# Design review: a minibinder for a GIY-YIG nuclease family protein

The starting design is a 69-residue minibinder that sets a helix and a strand against a GIY-YIG nuclease family protein from Gammaproteobacteria, possibly a single domain of it.

Target sequence: MYIFQDKATGAVLYIGEAHSQDLKQRITQNFAPNDTGGTFRKDWCDKEKKEFTQFKEALQHWLIRAILIETESKDLIRAIEETFISELKPKYNKFVGRPSVG

Starting binder sequence: MEIELPEGKVEVYPEEDEDDGNVYLVPDTKDKKLREKAIVRILLMSFLYGAEEMIIKEKKGIFYVRLIN

A model of the two together, with the target as the first chain:
Amino acid sequence: MYIFQDKATGAVLYIGEAHSQDLKQRITQNFAPNDTGGTFRKDWCDKEKKEFTQFKEALQHWLIRAILIETESKDLIRAIEETFISELKPKYNKFVGRPSVG
Amino acid sequence: MEIELPEGKVEVYPEEDEDDGNVYLVPDTKDKKLREKAIVRILLMSFLYGAEEMIIKEKKGIFYVRLIN
Repeated sequence: MYIFQDKATGAVLYIGEAHSQDLKQRITQNFAPNDTGGTFRKDWCDKEKKEFTQFKEALQHWLIRAILIETESKDLIRAIEETFISELKPKYNKFVGRPSVG
Repeated sequence: MEIELPEGKVEVYPEEDEDDGNVYLVPDTKDKKLREKAIVRILLMSFLYGAEEMIIKEKKGIFYVRLIN
């Protein structure tokens, strides 16, 4: 699981799902303007009505935090994601209480 | 340390993983559902206190949490 957070305010912006081994790939898909796997980039640009250039400028103000989940327990993975989304209320996830597909 | 859940209190103790040598937080309960809830609580609180990375590891049916600064 990966989390985008504003450095200055501490606001949680986006919570994305990835297997630990795919975490870097899933995050970096957002840094290419046309990669369809860049779900956070797409959702941010849609919500802010802005383009990739402005997303890239905004990235300078964010940090990325990670939870490495080395288990196949779907119940635990879901419980972590649901709890983090419901408690942190990330601004750019499309559904409150349901993890976004990263 | 101790985690308080609606279902009750769960003791949490540090344990060294023999394979990687790292120290992990282990909920001291045999109830699988209670253990999972304790892990979720540990992760959320650790995130709120500023832990940069967290690892959840499963070994022999036991879940381990490591905080990385």

All structures and binding outcomes here come from computation, not measurement.

The binder's first helix lies along a target helix. Binder E36 meets target L76, V40 meets A79, I80 and T83, and L43 and L44 cover a patch formed by I67, I80, F84, E87 and L88. Binder F47 reaches target I3, V12, R65, F84 and L88, and both F47 and A51 make backbone hydrogen bonds to target R65.

Alongside, the binder's fourth strand pairs with a target strand, joining the backbone of M54 and I56 to that of target A66, L68 and E70. Binder E58 and F63 both touch target T71. Each design below makes one change to the running best, which begins as this design.

## V40Y

V40Y in the binder is predicted to weaken binding. The valine, on the helix, rests against target A79, I80 and T83. With tyrosine, the model cannot place the binder reliably, so there are no new contacts to inspect. A plausible reading is that the ring is too bulky for the space between the helices. The change is dropped.

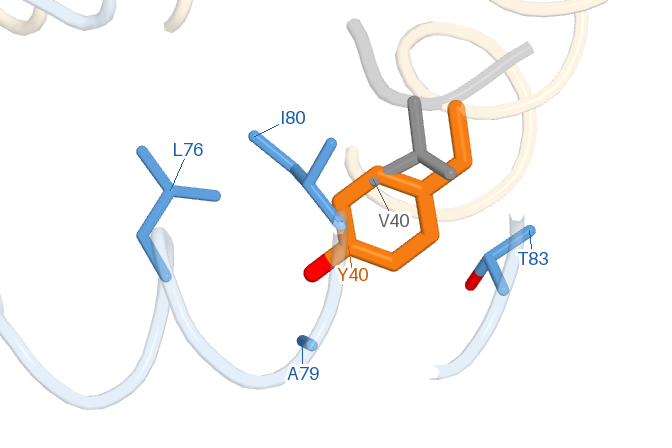
V40Y near target L76, A79, I80 and T83, with the old side chain gray, the new one orange and target residues blue. Dashes in these pictures mark polar contacts in a single prediction; only those that persist from model to model count as bonds in the text.

## I56K

It would seem that I56K leaves predicted affinity much lower. On the pairing strand, the isoleucine contacts target I69 and I80 while its backbone bonds to L68 and E70. The lysine variant has no dependable bound arrangement, probably because a long, charged side chain is costly to bury among nonpolar residues. Lysine is not kept.

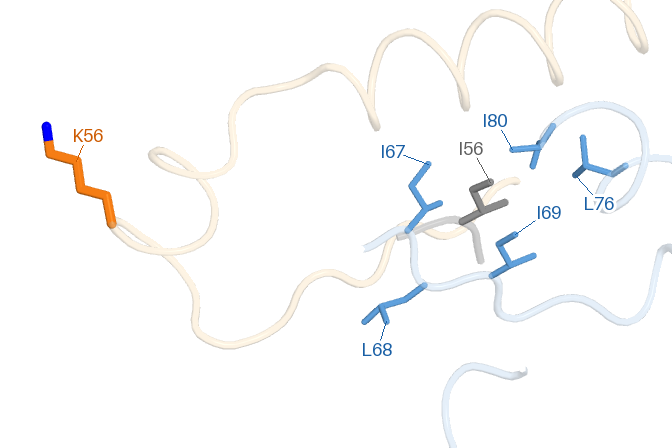
I56K, laid onto the earlier design's pose, with target I67, L68, I69, L76 and I80.

## E52Q

With E52Q, predicted binding is preserved. The glutamate, on the same strand, only grazes target R65 and A66. The glutamine variant gains a backbone hydrogen bond with A66, while binder E58 loses its packing against target T71. Removing the charge brings no net benefit, and the starting design remains the running best.

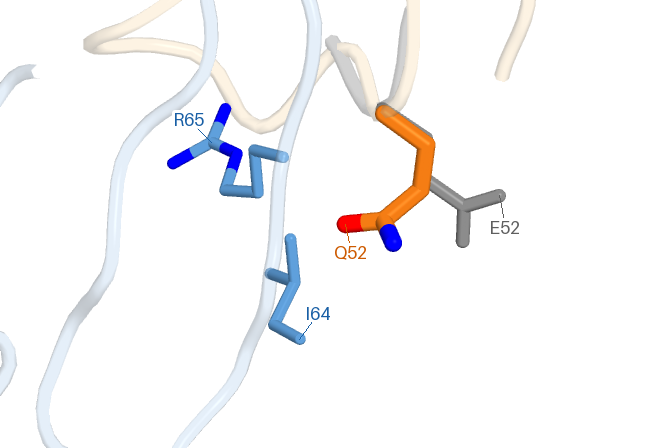
E52Q beside target I64 and R65.

## E52R

For the E52R variant, computed affinity holds steady. The glutamate's faint contact with target R65 and A66 gives way to an arginine with no consistent partner. Since even reversing the charge makes little difference, this side chain appears to contribute little. The change is set aside.

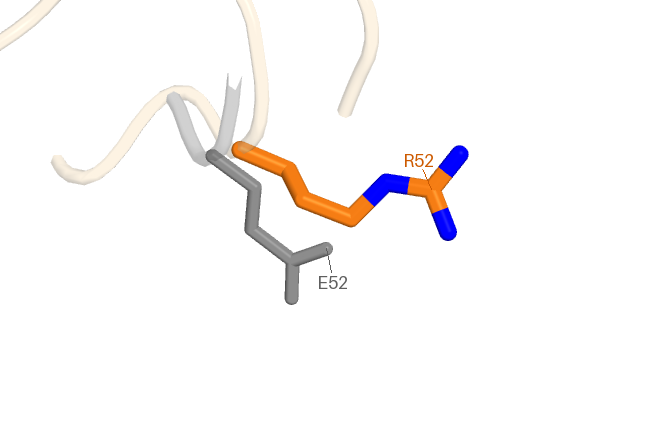
E52R, with no target residue close enough to draw.

## F47M

Carrying F47M, the binder is expected to attach far less firmly. The phenylalanine spans target I3, V12, R65, F84 and L88, and with methionine the model finds no trustworthy placement for the binder. Methionine is also hydrophobic, but a slim, flexible chain probably cannot fill this pocket as a broad ring does. F47 stays.

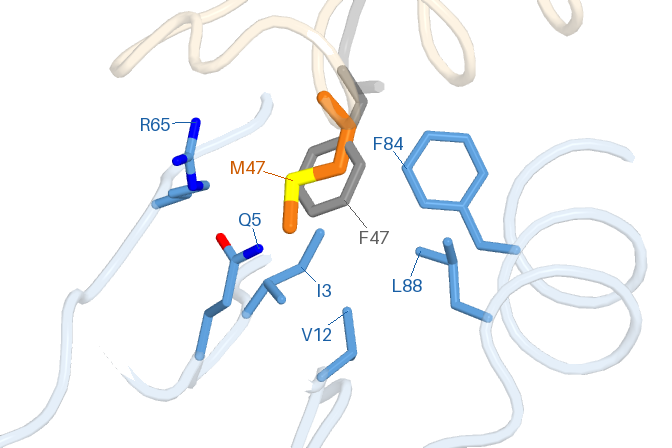
F47M among target I3, Q5, V12, R65, F84 and L88.

## E58Q

E58Q in the binder leaves predicted binding about as it is. This strand glutamate hydrogen-bonds to target T71 and lies against it. Glutamine keeps the bond but loses the packing. An amide can accept a hydrogen bond too, so the charge seems unnecessary. The running best is unchanged.

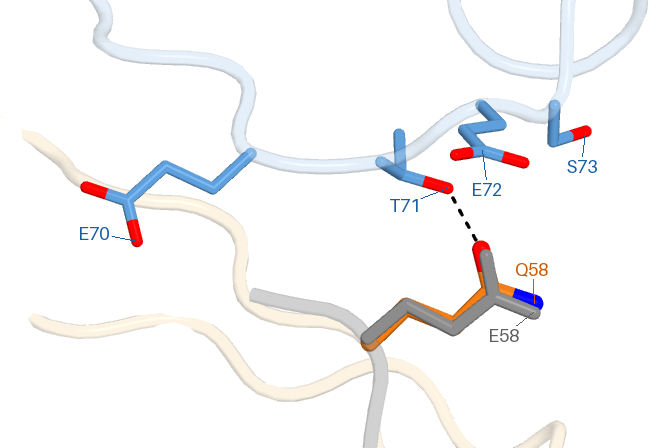
E58Q next to target E70, T71, E72 and S73.

## S46A

S46A appears to leave modelled affinity where it was. Serine and alanine at this helix position both just brush target R65, though binder E58 no longer rests against target T71 in the variant. The serine hydroxyl seems to do little for the interface, and the change is not adopted.

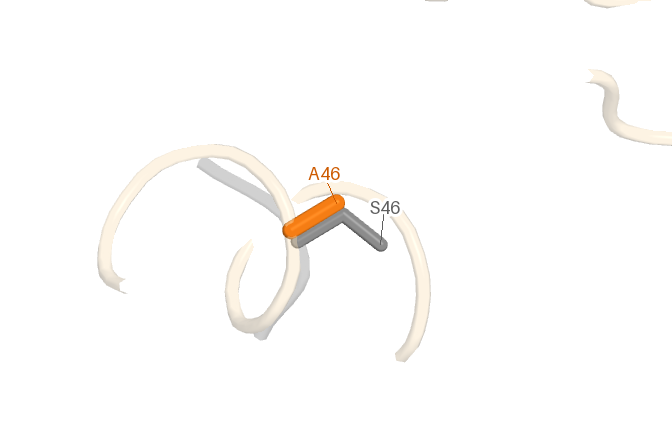
S46A, with no target residue near enough to be shown.

## G50Q

With G50Q, computed binding is maintained. The glycine sits in the loop after the helix, only just in reach of target R65. Glutamine hydrogen-bonds to that arginine, but binder M54 loses its backbone bond with target A66. Gain and loss may offset each other, and glycine stays.

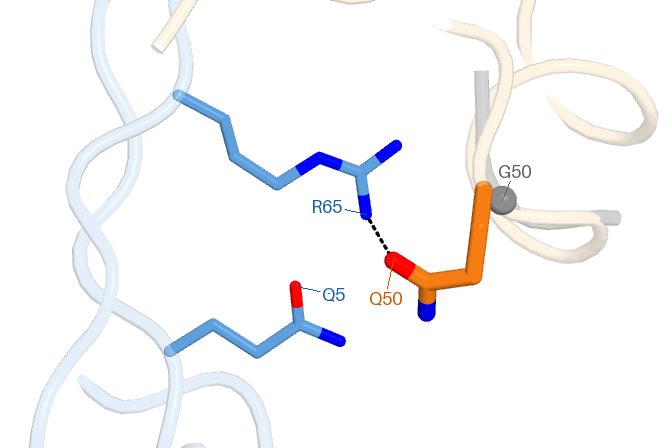
G50Q with target Q5 and R65.

## R35K

For the R35K variant, predicted affinity is essentially level. Neither arginine nor lysine at this helix position makes lasting contact with the target, and the swap retains the positive charge. It is not carried forward.

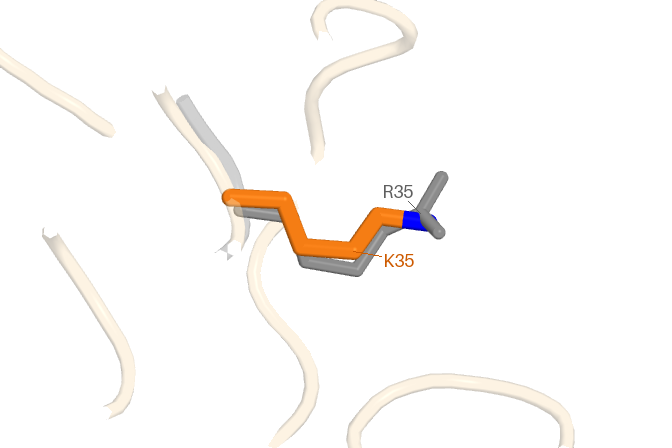
R35K, with no target residue within drawing range.

## L48I

Carrying L48I, the binder is predicted to attach about as firmly. Leucine and isoleucine each skim target L88 from the binder's helix. Such a marginal contact probably cannot distinguish between side chains of equal size and different branching. Leucine is retained.

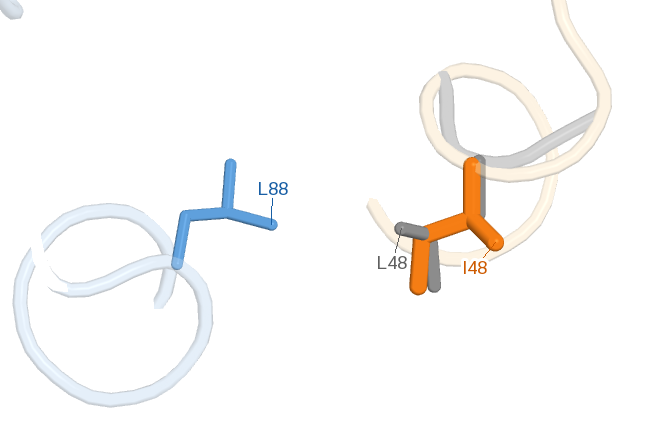
L48I beside target L88.

## I56V

I56V in the binder is predicted to strengthen binding. Valine keeps the backbone bonds with target L68 and E70 but gives up the isoleucine's contacts with I69 and I80, so these contacts do not explain the gain. Valine is still nonpolar and well suited to a strand, and its smaller size may let the paired strands settle more comfortably. Together with I56K, this suggests a preference for a compact, uncharged side chain. The I56V design becomes the running best.

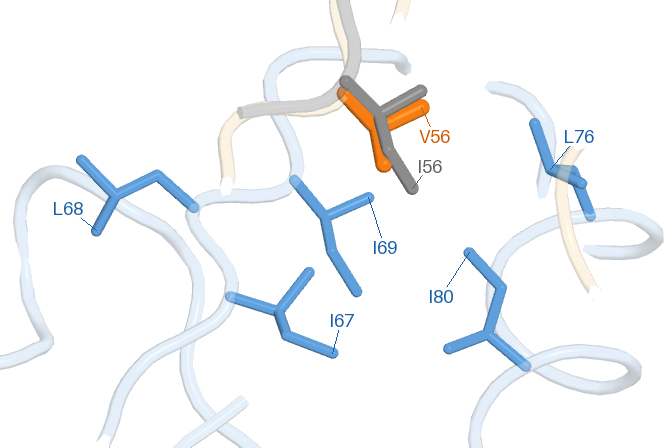
I56V with target I67, L68, I69, L76 and I80.

## E52Q with V56 in place

On this background, E52Q seems to leave predicted affinity where it was. Binder E52 now already has a backbone bond with target A66. Glutamine keeps it and also leans against target R65, an extra contact that brings no evident advantage. I56V alone goes forward.

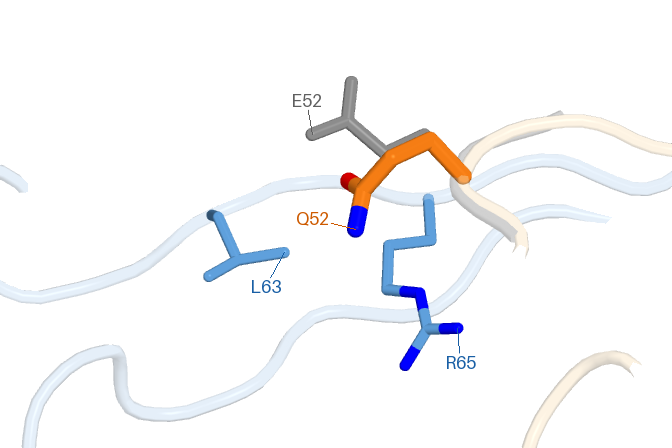
E52Q near target L63 and R65.

## V40Y with V56 in place

With V40Y, predicted binding is greatly diminished. This time contacts can be read, and tyrosine touches the same target residues as valine: A79, I80 and T83. Elsewhere, binder V56 gains contact with target I69, but E52 loses its backbone bond with target A66 and F63 loses contact with target S73. These shifts suggest that the ring fits only by disturbing how the binder sits, in keeping with the earlier V40Y result. Valine stays.

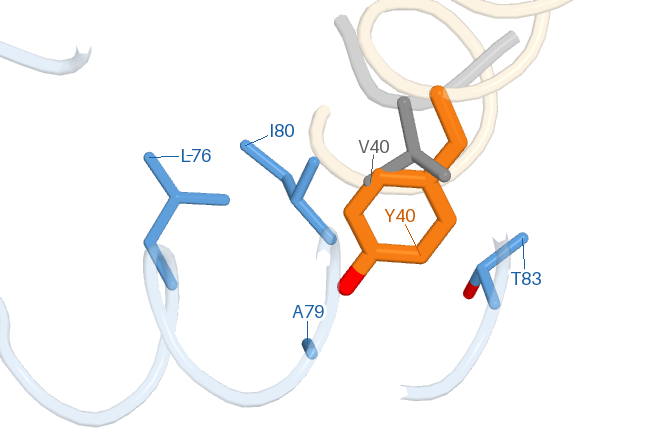
V40Y against target L76, A79, I80 and T83.

## G50D

For the G50D variant, modelled affinity holds steady. Where the loop glycine hardly reaches target R65, aspartate forms a salt bridge with it. However, binder E52 and M54 both lose their backbone bonds with target A66. As with G50Q, engaging the arginine may come at the expense of strand pairing. The change is not kept.

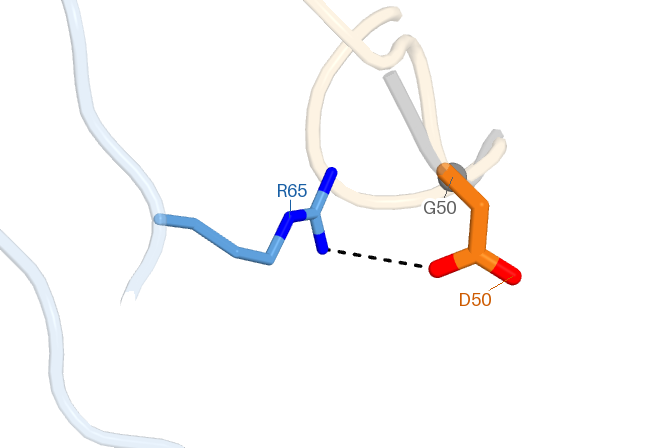
G50D with target R65.

## I39V

Carrying I39V, the binder is expected to attach with similar firmness. The isoleucine, on the helix, makes only glancing contact with target L76, whereas the smaller valine settles against it. Either branched, nonpolar residue seems adequate, and the running best keeps isoleucine.

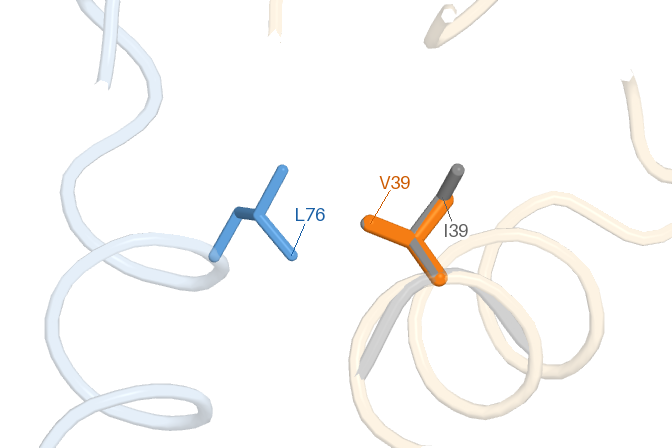
I39V next to target L76.

## E53M

E53M in the binder leaves computed binding much as it is. The glutamate, on the pairing strand, lies against target L68, and methionine contacts target A66 instead. The more hydrophobic side chain appears simply to trade one contact for another. It is not adopted.

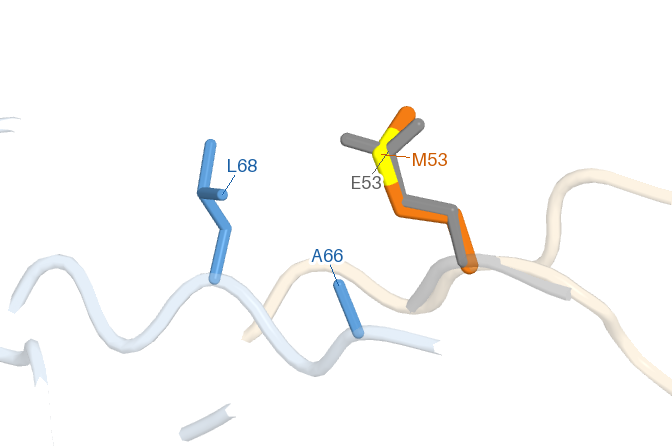
E53M with target A66 and L68.

## E52S

It would seem that E52S leaves predicted affinity unchanged. The glutamate's backbone bond with target A66 is lost, and serine only brushes R65 and A66. Glutamine, arginine and serine all fare about as well as glutamate, so this end of the strand looks permissive. The running best stands.

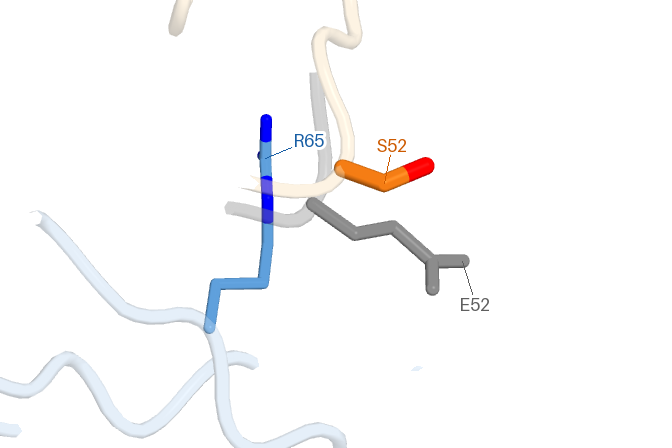
E52S beside target R65.

## F47I

With F47I, predicted binding is sharply diminished. Isoleucine keeps the backbone bond to target R65 and still touches I3, F84 and L88, but loses the phenylalanine's packing against V12 and R65. The shorter side chain probably leaves part of the pocket empty. As with methionine, hydrophobicity without the ring's breadth seems insufficient, and F47 is retained.

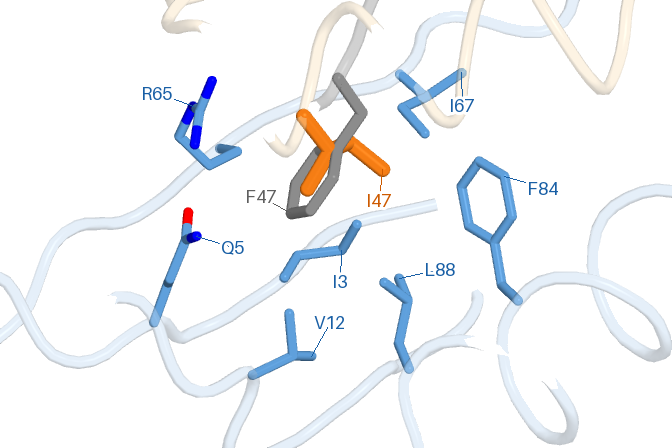
F47I among target I3, Q5, V12, R65, I67, F84 and L88.

## F63Y

For the F63Y variant, predicted affinity improves. The phenylalanine, on the binder's fifth strand, lies against target T71, S73 and L76. Tyrosine gives up S73, keeps the other contacts and adds a hydrogen bond to T71. Elsewhere, binder E36 comes up against target D75, bringing like charges close, and E52 loses its backbone bond with target A66. The new hydrogen bond plausibly outweighs these costs, since a ring with a hydroxyl suits a site where threonine neighbors leucine. F63Y is carried forward.

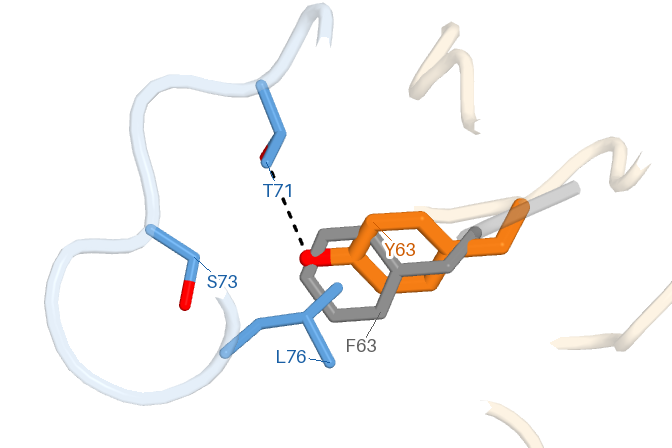
F63Y with target T71, S73 and L76.

## The resulting design

The best design overall combines I56V and F63Y. Its modelled interface is confident, and it is predicted to bind far better than the starting design.

Final binder sequence: MEIELPEGKVEVYPEEDEDDGNVYLVPDTKDKKLREKAIVRILLMSFLYGAEEMIVKEKKGIYYVRLIN

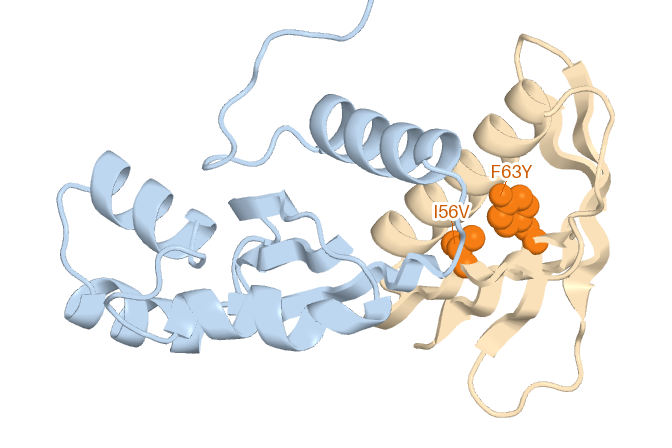
The whole final complex, with the target pale blue, the binder pale orange and the I56V and F63Y side chains as orange spheres.

## What this target wants

The predictions favor a nonpolar helix face with closely fitted side chains. Binder position 47 does best with phenylalanine in the pocket of target I3, V12, R65, F84 and L88, and the smaller methionine and isoleucine are to be avoided. Position 40 favors compact valine over bulky tyrosine against target A79, I80 and T83. Binder L43 and L44 complete this face, though neither is varied here.

The predictions also favor strand pairing, from binder M54, V56 and E58 to target A66, L68 and E70. Position 56 prefers a small, branched, nonpolar residue and tolerates lysine poorly. Near target T71, hydrogen-bonding side chains fit well: tyrosine at binder position 63, and either glutamate or glutamine at 58.

The changes tried at binder positions 35, 39, 46, 48, 50, 52 and 53 make little predicted difference. In particular, new polar contacts from position 50 to target R65 coincide with lost strand pairing and offer no computed gain. The closeness of binder E36 to target D75 remains an untested possible liability.